Nanobody design against the Rossmann domain of Streptococcus pneumoniae ketol-acid reductoisomerase

The starting design is a 126-residue nanobody (VHH) that sits across loops and neighbouring helices and strands of the N-terminal Rossmann domain of ketol-acid reductoisomerase (KARI) from Streptococcus pneumoniae. All three CDR loops and part of the framework meet the target.

Target sequence: VQMEYEKDVKVAALDGKKIAVIGYGSQGHAHAQNLRDSGRDVIIGVRPGKSFDKAKEDGFDTYTVAEATKLADVIMILAPDEIQQELYEAEIAPNLEAGNAVGFAHGFNIHFEFIKVPADVDVFMCAPKGPGHLVRRTYEEGFGVPALYAVYQDATGNAKNIAMDWCKGVGAARVGLLET

Starting nanobody: EVQLVESGGGLVQPGGSLRLSCAASGRTFNVNLMAWYRQAPGKGRELVAGITLGGYTNYADSVKGRFTISRDNAKNTLYLQMNSLRPEDTAVYYCVARDFDLFAESPDKPDYREYWGQGTLVTVSS

Modelled complex:
């Protein structure tokens, strides 16, 4: 198994796409801020509360989870693992459309089929192997945290390119990617 | 566990050169990222330069073109070649290693370690 780097990310698959980061906690803020700094069109989906207010304070267009899902082409689910299944079923699944991509920062729910995604939607993982504050800090330093990525479902033929470009956008390709 | 020992600091005139070394011992030298930070009196630590295991490098704007980071995996040593030194480069320089375990099977937390050396003083003065 071989490490991959920025040179190995051949397709700018997120170009022209609206991407939603669902959840604005440790990983969510880091992914969102890094991708915005990488030039991506990032919106936040989060339930009303402190995270909603913080995302708006940080300058993001911020919506409910359902609204963000409806607006976006790529939906990265970074809410806490213990609420992901309920949140997905209530607010994300009803608003997905064919050709969307759904991402996760680790594979627990998708691997064990606690979250089931329609067959016409891509499913990927981008899993930086460090805490969110480090993912953000190292990006700002010009580096990143290395990441695992995976494709669980490739409805469009583009899922791997999306996963790799996401990992590049958060800075992980600078340090190393490993396909799992 | 990685242990880091810096050397090569000292007093040098403006325009001079120094080469810092950082000897790594303990676990393997295959950490994902090594870097030099510096801390001038009364200031916070700042990144000077970093190098990944894959050879990607990045430099602070203030040192770009004057400093060169390199690593010698066979000798478990990180280097910083500092040329055209200026008084504002005066600082304690720290070697840093970041070790990420991509294969750790923790249910909720990846295994991550950050190691810092004790520092070596560089003084640039007439």

Structures and the effects of each replacement are all computed, not measured. Numbering runs sequentially along each chain and follows no antibody scheme.

The binder's Leu33, Thr52, Tyr56 and Asn58 gather around target Phe143, while framework residues Tyr37 and Leu47 meet target Glu141. In CDR3, Phe100, Leu102 and Phe103 cover a hydrophobic stretch that includes target Val145, Pro146, Leu148 and Leu178. Binder Arg98 and Glu114 form salt bridges with target Glu141 and Arg137, respectively.

Round 1 makes the replacement Asp108→Ser in CDR3, where the aspartate lies near the like charge of target Asp81. Predicted binding afterwards is essentially unchanged, and the starting sequence remains the working design. The serine finds no stable partner, while binder Asp111 gains a salt bridge to target Lys129. Any repulsion from the original aspartate probably costs little.

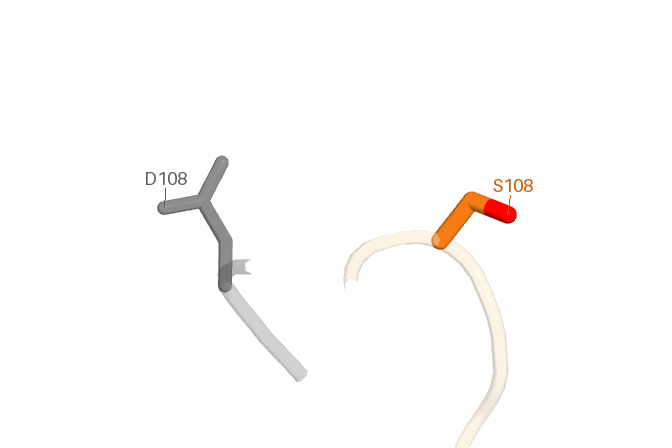
Asp108→Ser, with the old binder laid onto the new pose, the old side chain gray and the new one orange; target residues, blue in close-ups, are too distant to appear here. These views use one predicted model apiece and draw its polar contacts as dashes; a bond that most other predictions lack is treated as absent in the text.

Round 2 tries Gly50→Leu in CDR2, at a glycine that just grazes target Phe143. With this replacement, the binder is expected to grip far more loosely than the working design does, so Gly50 stays. The variant cannot be placed reliably on the target. A likely explanation is that there is too little room beside the target's ring for a branched side chain.

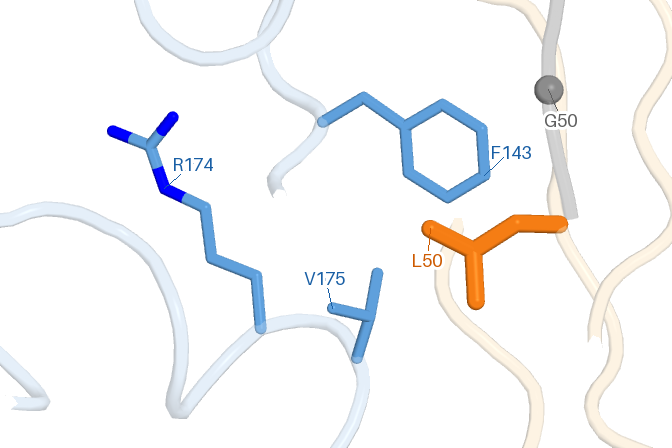
Gly50→Leu with target Phe143, Arg174 and Val175.

Round 3 examines Arg98→Gly in CDR3. The arginine pairs with target Glu141 but also lies near the positive charge of target Arg137. Modelled binding is greatly diminished, and the replacement is dropped. No dependable pose emerges to show why. Glycine removes the side chain's bulk along with its charge and frees the backbone, which may leave the base of CDR3 poorly supported.

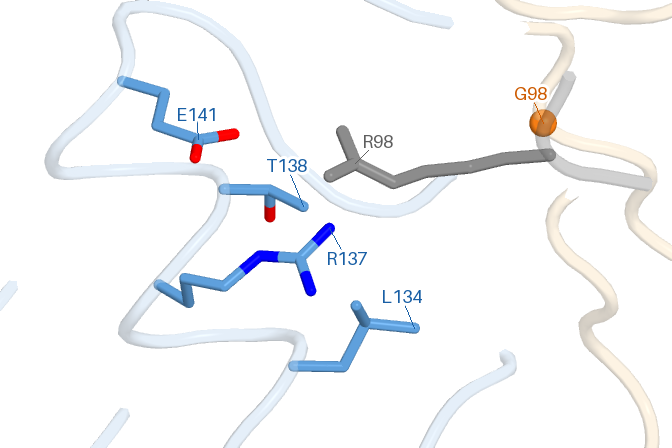
Arg98→Gly with target Leu134, Arg137, Thr138 and Glu141.

Round 4 introduces Pro110→Asp in CDR3, where the proline rests against target Lys129 and Gly130. The computed interaction is largely unaffected, and Pro110 stays. The aspartate only brushes target Pro131 and His133. Elsewhere, backbone hydrogen bonds form to target Tyr5 and Lys129 while some packing against target Glu141 and Leu178 is lost, so gains and losses may cancel.

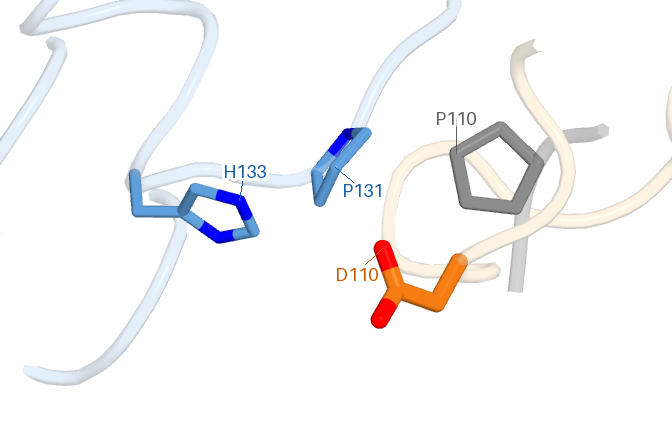
Pro110→Asp with target Pro131 and His133, the old binder laid onto the new pose.

Round 5 makes Asn32→Leu in CDR1, where the asparagine makes only glancing contact with target Pro146 and Val175. Predicted binding after the replacement is improved, and Leu32 enters the working design. The leucine settles against both target residues, although binder Phe100 and Leu102 give up some contacts. Proline and valine offer nonpolar side chains, which probably suit leucine better than a polar amide of similar size.

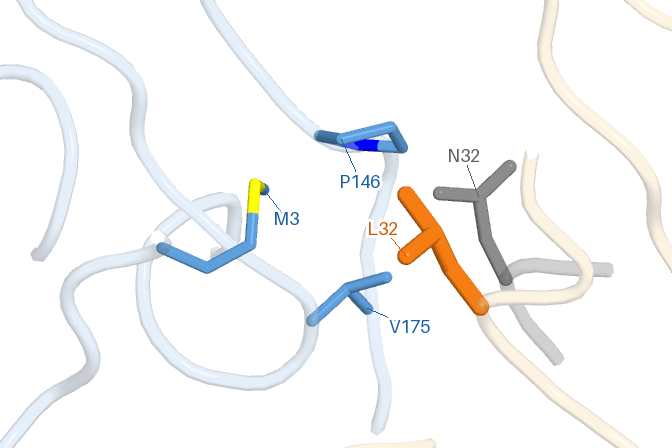
Asn32→Leu with target Met3, Pro146 and Val175.

Round 6 combines Asn30→Gly in CDR1 with Arg98→Phe and Leu102→Phe in CDR3. Asn30 has no lasting target contact, Arg98 pairs with target Glu141 close to Arg137, and Leu102 lies against target Pro146 and Leu178. Once these replacements are made, the binder is expected to grip more tightly than the working design does, and all three are carried forward.

Phe102 spreads across target Met3, Lys129, Pro146, Ala147, Leu148 and Leu178. Phe98 skims target Arg137, which gains a hydrogen bond from binder Tyr37, and Gly30 stays out of contact. The ring at 102 may fill the hydrophobic patch better, and removing the arginine may ease repulsion, but no single replacement can be credited. The salt bridge from position 98 is evidently dispensable in this combination.

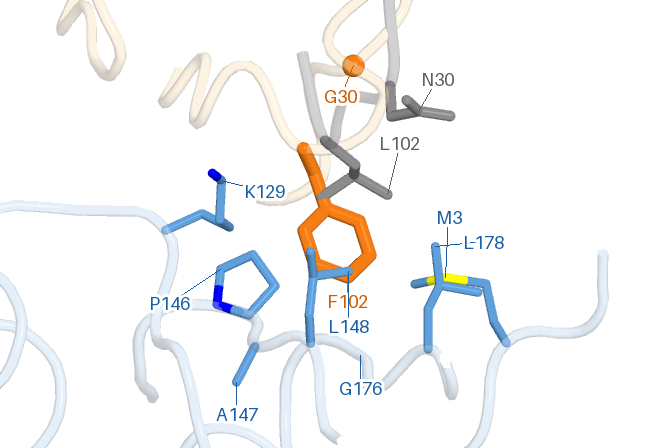
Leu102→Phe and Asn30→Gly with target Met3, Lys129, Pro146, Ala147, Leu148 and Leu178.

Round 7 examines Leu32→Phe, at a leucine that now touches target Met3, Pro146 and Val175. Modelled binding is diminished, and Leu32 stays. The phenylalanine reaches the same target residues, while CDR3 gains backbone hydrogen bonds to target Lys129 and binder Tyr37 loses its packing against target Glu141. The larger, flatter side chain may fit less well and nudge the rest of the interface.

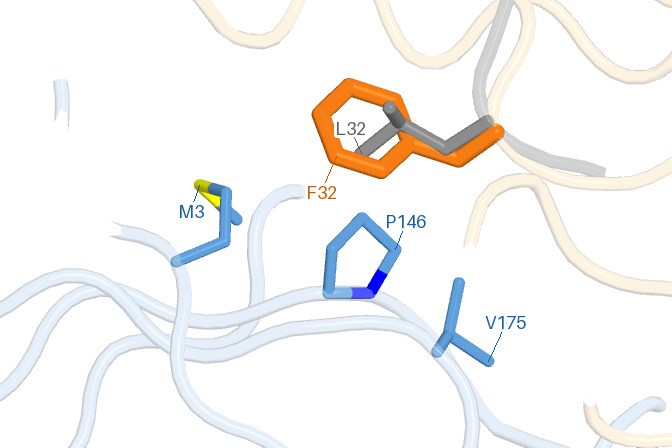
Leu32→Phe with target Met3, Pro146 and Val175.

Round 8 tries Phe29→Asp at a CDR1 position with no consistent target contact. The predicted interaction is about the same, and Phe29 is retained. The aspartate also stays clear of the target, which probably explains why so large a change in chemistry matters so little at the interface.

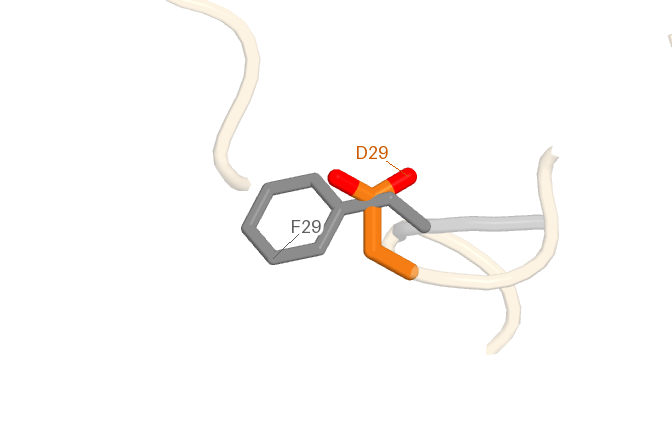
Phe29→Asp, with no target residue near enough to draw.

Round 9 makes Phe102→Ser, replacing the CDR3 ring that covers the patch around target Pro146, Leu148 and Leu178. Computed binding afterwards is reduced, so Phe102 stays. The serine makes only a backbone hydrogen bond to target Lys129, and neighbouring binder Phe103 moves onto target Lys129, Pro146 and Ala147. That substitute coverage apparently falls short, suggesting that a large hydrophobic side chain at 102 is useful in itself.

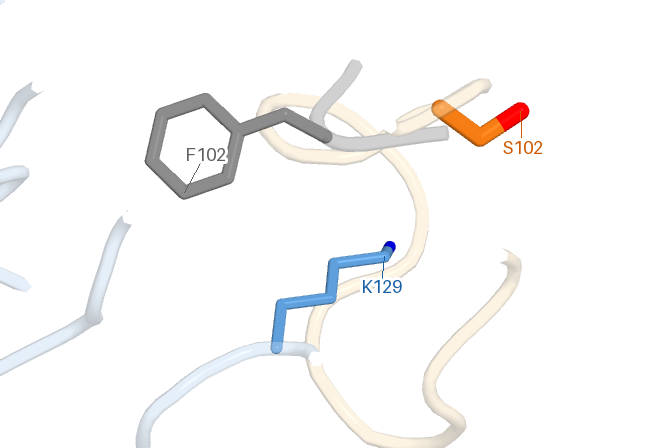
Phe102→Ser with target Lys129, the old binder laid onto the new pose.

Round 10 introduces Thr52→Tyr in CDR2, where the threonine sits against target Phe143 and Val175. The binder is then expected to hold the target far more loosely than the working design does, and Thr52 is kept. The tyrosine touches the same residues, but binder Tyr56 loses both its contact with target Phe143 and its hydrogen bond to the backbone of target Gly142. The added bulk seems to displace a useful neighbour.

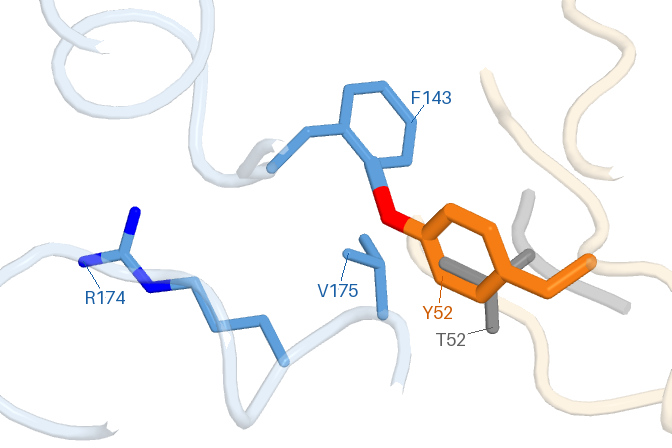
Thr52→Tyr with target Phe143, Arg174 and Val175.

Round 11 examines Tyr56→Gln and Asn58→Ser in CDR2 together with Tyr112→Phe in CDR3. Tyr56 lies against target Phe143 and Arg174 and hydrogen-bonds to the Gly142 backbone. Asn58 touches target Phe143 and hydrogen-bonds to the Glu141 backbone, while Tyr112 rests on target Pro131 and Leu134. Predicted binding is sharply diminished, and none of the three is adopted.

Ser58 and Phe112 preserve their predecessors' contacts, whereas Gln56 loses the hydrogen bond and scarcely reaches target Phe143 and Arg174. Loss of the tyrosine at 56 is therefore a plausible cause, though this round does not isolate it.

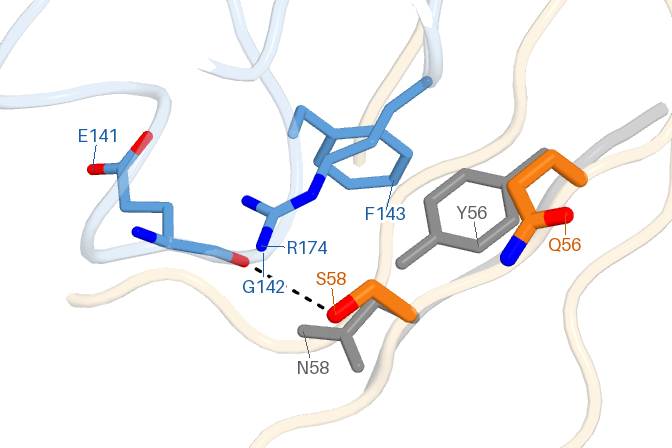
Asn58→Ser and Tyr56→Gln with target Glu141, Gly142, Phe143 and Arg174.

Round 12 tries Thr52→Trp, again at the threonine beside target Phe143 and Val175. The modelled interaction suffers badly, and Thr52 stays. The variant has no trustworthy pose from which to read contacts. Taken with the tyrosine result, this suggests that the site cannot accommodate a large aromatic side chain.

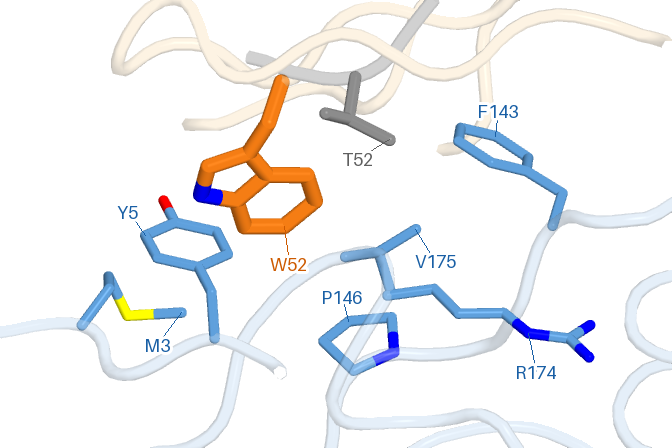
Thr52→Trp with target Met3, Tyr5, Phe143, Pro146, Arg174 and Val175.

Round 13 makes Leu32→Glu at the CDR1 contact with target Met3, Pro146 and Val175. Predicted binding after this replacement is reduced, and the working design keeps leucine. The glutamate only grazes target Pro146 and Val175. A carboxylate is costly to strip of water, and this nonpolar surface probably offers little in return.

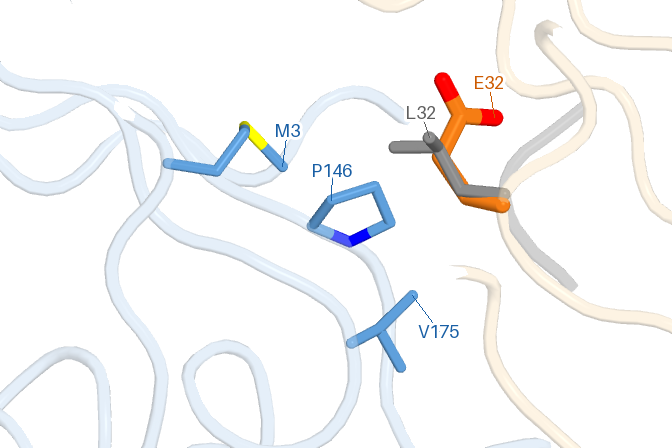
Leu32→Glu with target Met3, Pro146 and Val175.

Round 14 combines Leu32→Trp in CDR1 with Phe100→Trp and Tyr112→Ile in CDR3. Leu32 touches target Met3, Pro146 and Val175; Phe100 touches target Leu134, Val145 and Pro146; and Tyr112 touches target Pro131 and Leu134. With all three made, the binder is expected to grip much more loosely, and the set is discarded.

The nanobody shifts on the target. Trp32 extends to target Gly144 and Val145, Trp100 moves toward target Lys129 and Leu178, and Ile112 picks up target Lys129, Gly130 and Val145. Binder Phe102 loses target Met3, Lys129 and Pro146. The tryptophans may crowd it off its patch, but the individual effects cannot be separated.

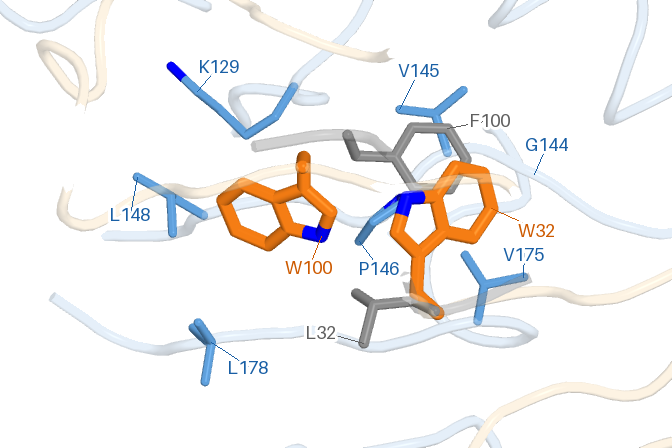
Phe100→Trp and Leu32→Trp with target Lys129, Gly144, Val145, Pro146, Val175 and Leu178.

Round 15 examines Gly50→Val and Ile51→Tyr in CDR2 with Phe103→Met in CDR3. Gly50 and Ile51 lightly touch target Phe143, and Phe103 lies on target Leu178. Computed binding is diminished, so the working design stands.

Val50 presses against target Phe143, Tyr51 has no stable contact, and Met103 keeps the contact with target Leu178. The pose moves, separating binder Leu33 from target Phe143 and binder Leu32 from target Pro146. Crowding at position 50 would agree with round 2, although the other replacements may contribute.

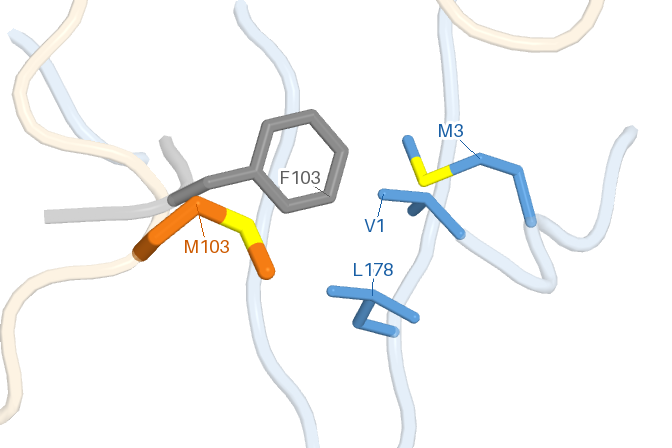
Phe103→Met with target Val1, Met3 and Leu178.

Round 16 introduces Arg113→Tyr in CDR3, where the arginine has no persistent target contact. The predicted interaction benefits, and Tyr113 joins the working design. The tyrosine lies across target Gly130, Pro131 and Leu134, while binder Tyr112 releases target Leu134 and binder Phe102 releases target Lys129. Glycine, proline and leucine present an uncharged surface that probably suits an aromatic ring better than a flexible, charged arginine.

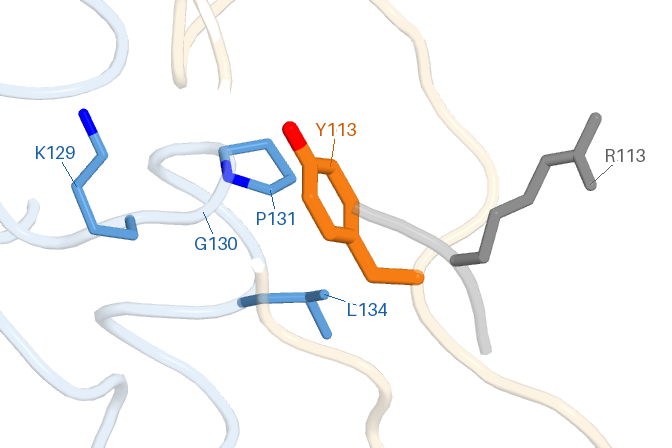
Arg113→Tyr with target Lys129, Gly130, Pro131 and Leu134.

Round 17 makes Gly54→Pro in CDR2, at a glycine that just reaches target Tyr5. Modelled binding afterwards is about unchanged, and Gly54 stays. The proline makes fuller contact with that ring, but binder Tyr56, Phe102 and Tyr113 lose touch with target Arg174, Ala147 and Gly130, respectively. These losses may offset the gains here and elsewhere.

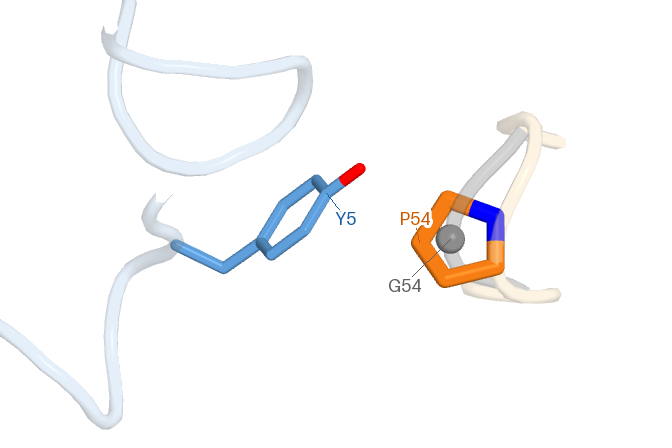
Gly54→Pro with target Tyr5.

Round 18 tries Asp99→Ser at a CDR3 residue with no regular partner on the target. Once it is made, the binder is expected to grip more loosely than the working design does, so Asp99 is kept. The serine has no regular partner either, so direct contacts do not explain the result. Binder Tyr113 loses target Gly130 and Pro131, hinting that the aspartate helps shape the loop.

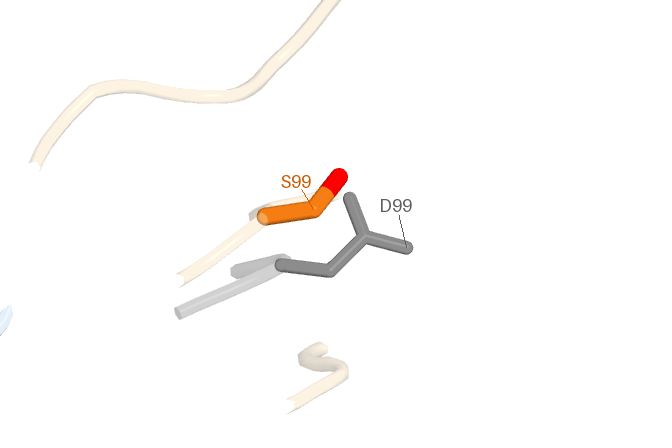
Asp99→Ser, with no target residue near enough to draw.

Round 19 examines Asp108→Pro in CDR3, where the aspartate now hydrogen-bonds to target Ser26 and Gln27. Predicted binding is practically unaffected, and Asp108 stays. The proline makes no lasting contact, while binder Pro110 gains one with target His133. As in round 1, the aspartate seems to matter little, perhaps because water can satisfy the same polar groups.

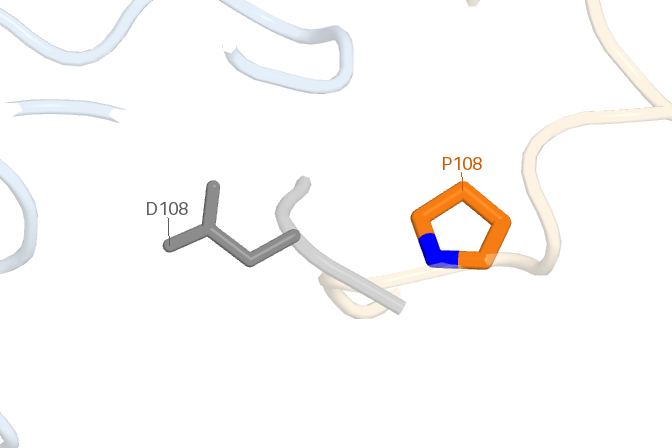
Asp108→Pro, the old binder laid onto the new pose, with no target residue near enough to draw.

The best design overall is the working design from round 16, carrying Asn30→Gly, Asn32→Leu, Arg98→Phe, Leu102→Phe and Arg113→Tyr. Its predicted binding is far better than that of the start, and its interface is modelled with confidence.

Final nanobody: EVQLVESGGGLVQPGGSLRLSCAASGRTFGVLLMAWYRQAPGKGRELVAGITLGGYTNYADSVKGRFTISRDNAKNTLYLQMNSLRPEDTAVYYCVAFDFDFFAESPDKPDYYEYWGQGTLVTVSS

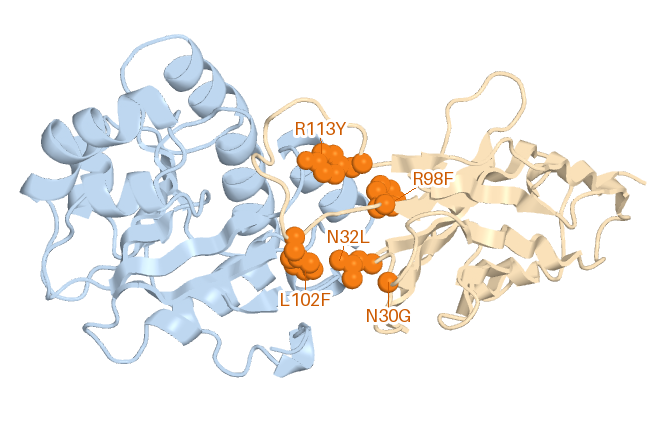
The final complex, with the target pale blue, the binder pale orange and the side chains that differ from the start as orange spheres.

Against this target, the predictions favor hydrophobic side chains sized to each patch. They prefer leucine at binder position 32 beside target Pro146, phenylalanine at 102 over target Met3, Pro146, Ala147, Leu148 and Leu178, and tyrosine at 113 across target Gly130, Pro131 and Leu134. Binder Phe100 adds coverage of target Val145 and Pro146, though it is never varied alone.

Around target Phe143, the favored binder keeps Gly50 and Thr52 small and retains Leu33, Tyr56 and Asn58, the last two hydrogen-bonding to the target backbone. Binder Tyr37 and Glu114 supply polar partners for target Glu141 and Arg137, and position 98 need not be charged, at least alongside Gly30 and Phe102.

The predictions disfavor added bulk at binder positions 50 and 52, an aromatic or acidic residue at 32, glycine at 98, and serine at 99 or 102. The replacements tried at 29, 54, 108 and 110 make little difference. A new contact is best judged together with what it displaces, since several larger side chains keep their own partners while their neighbours lose theirs.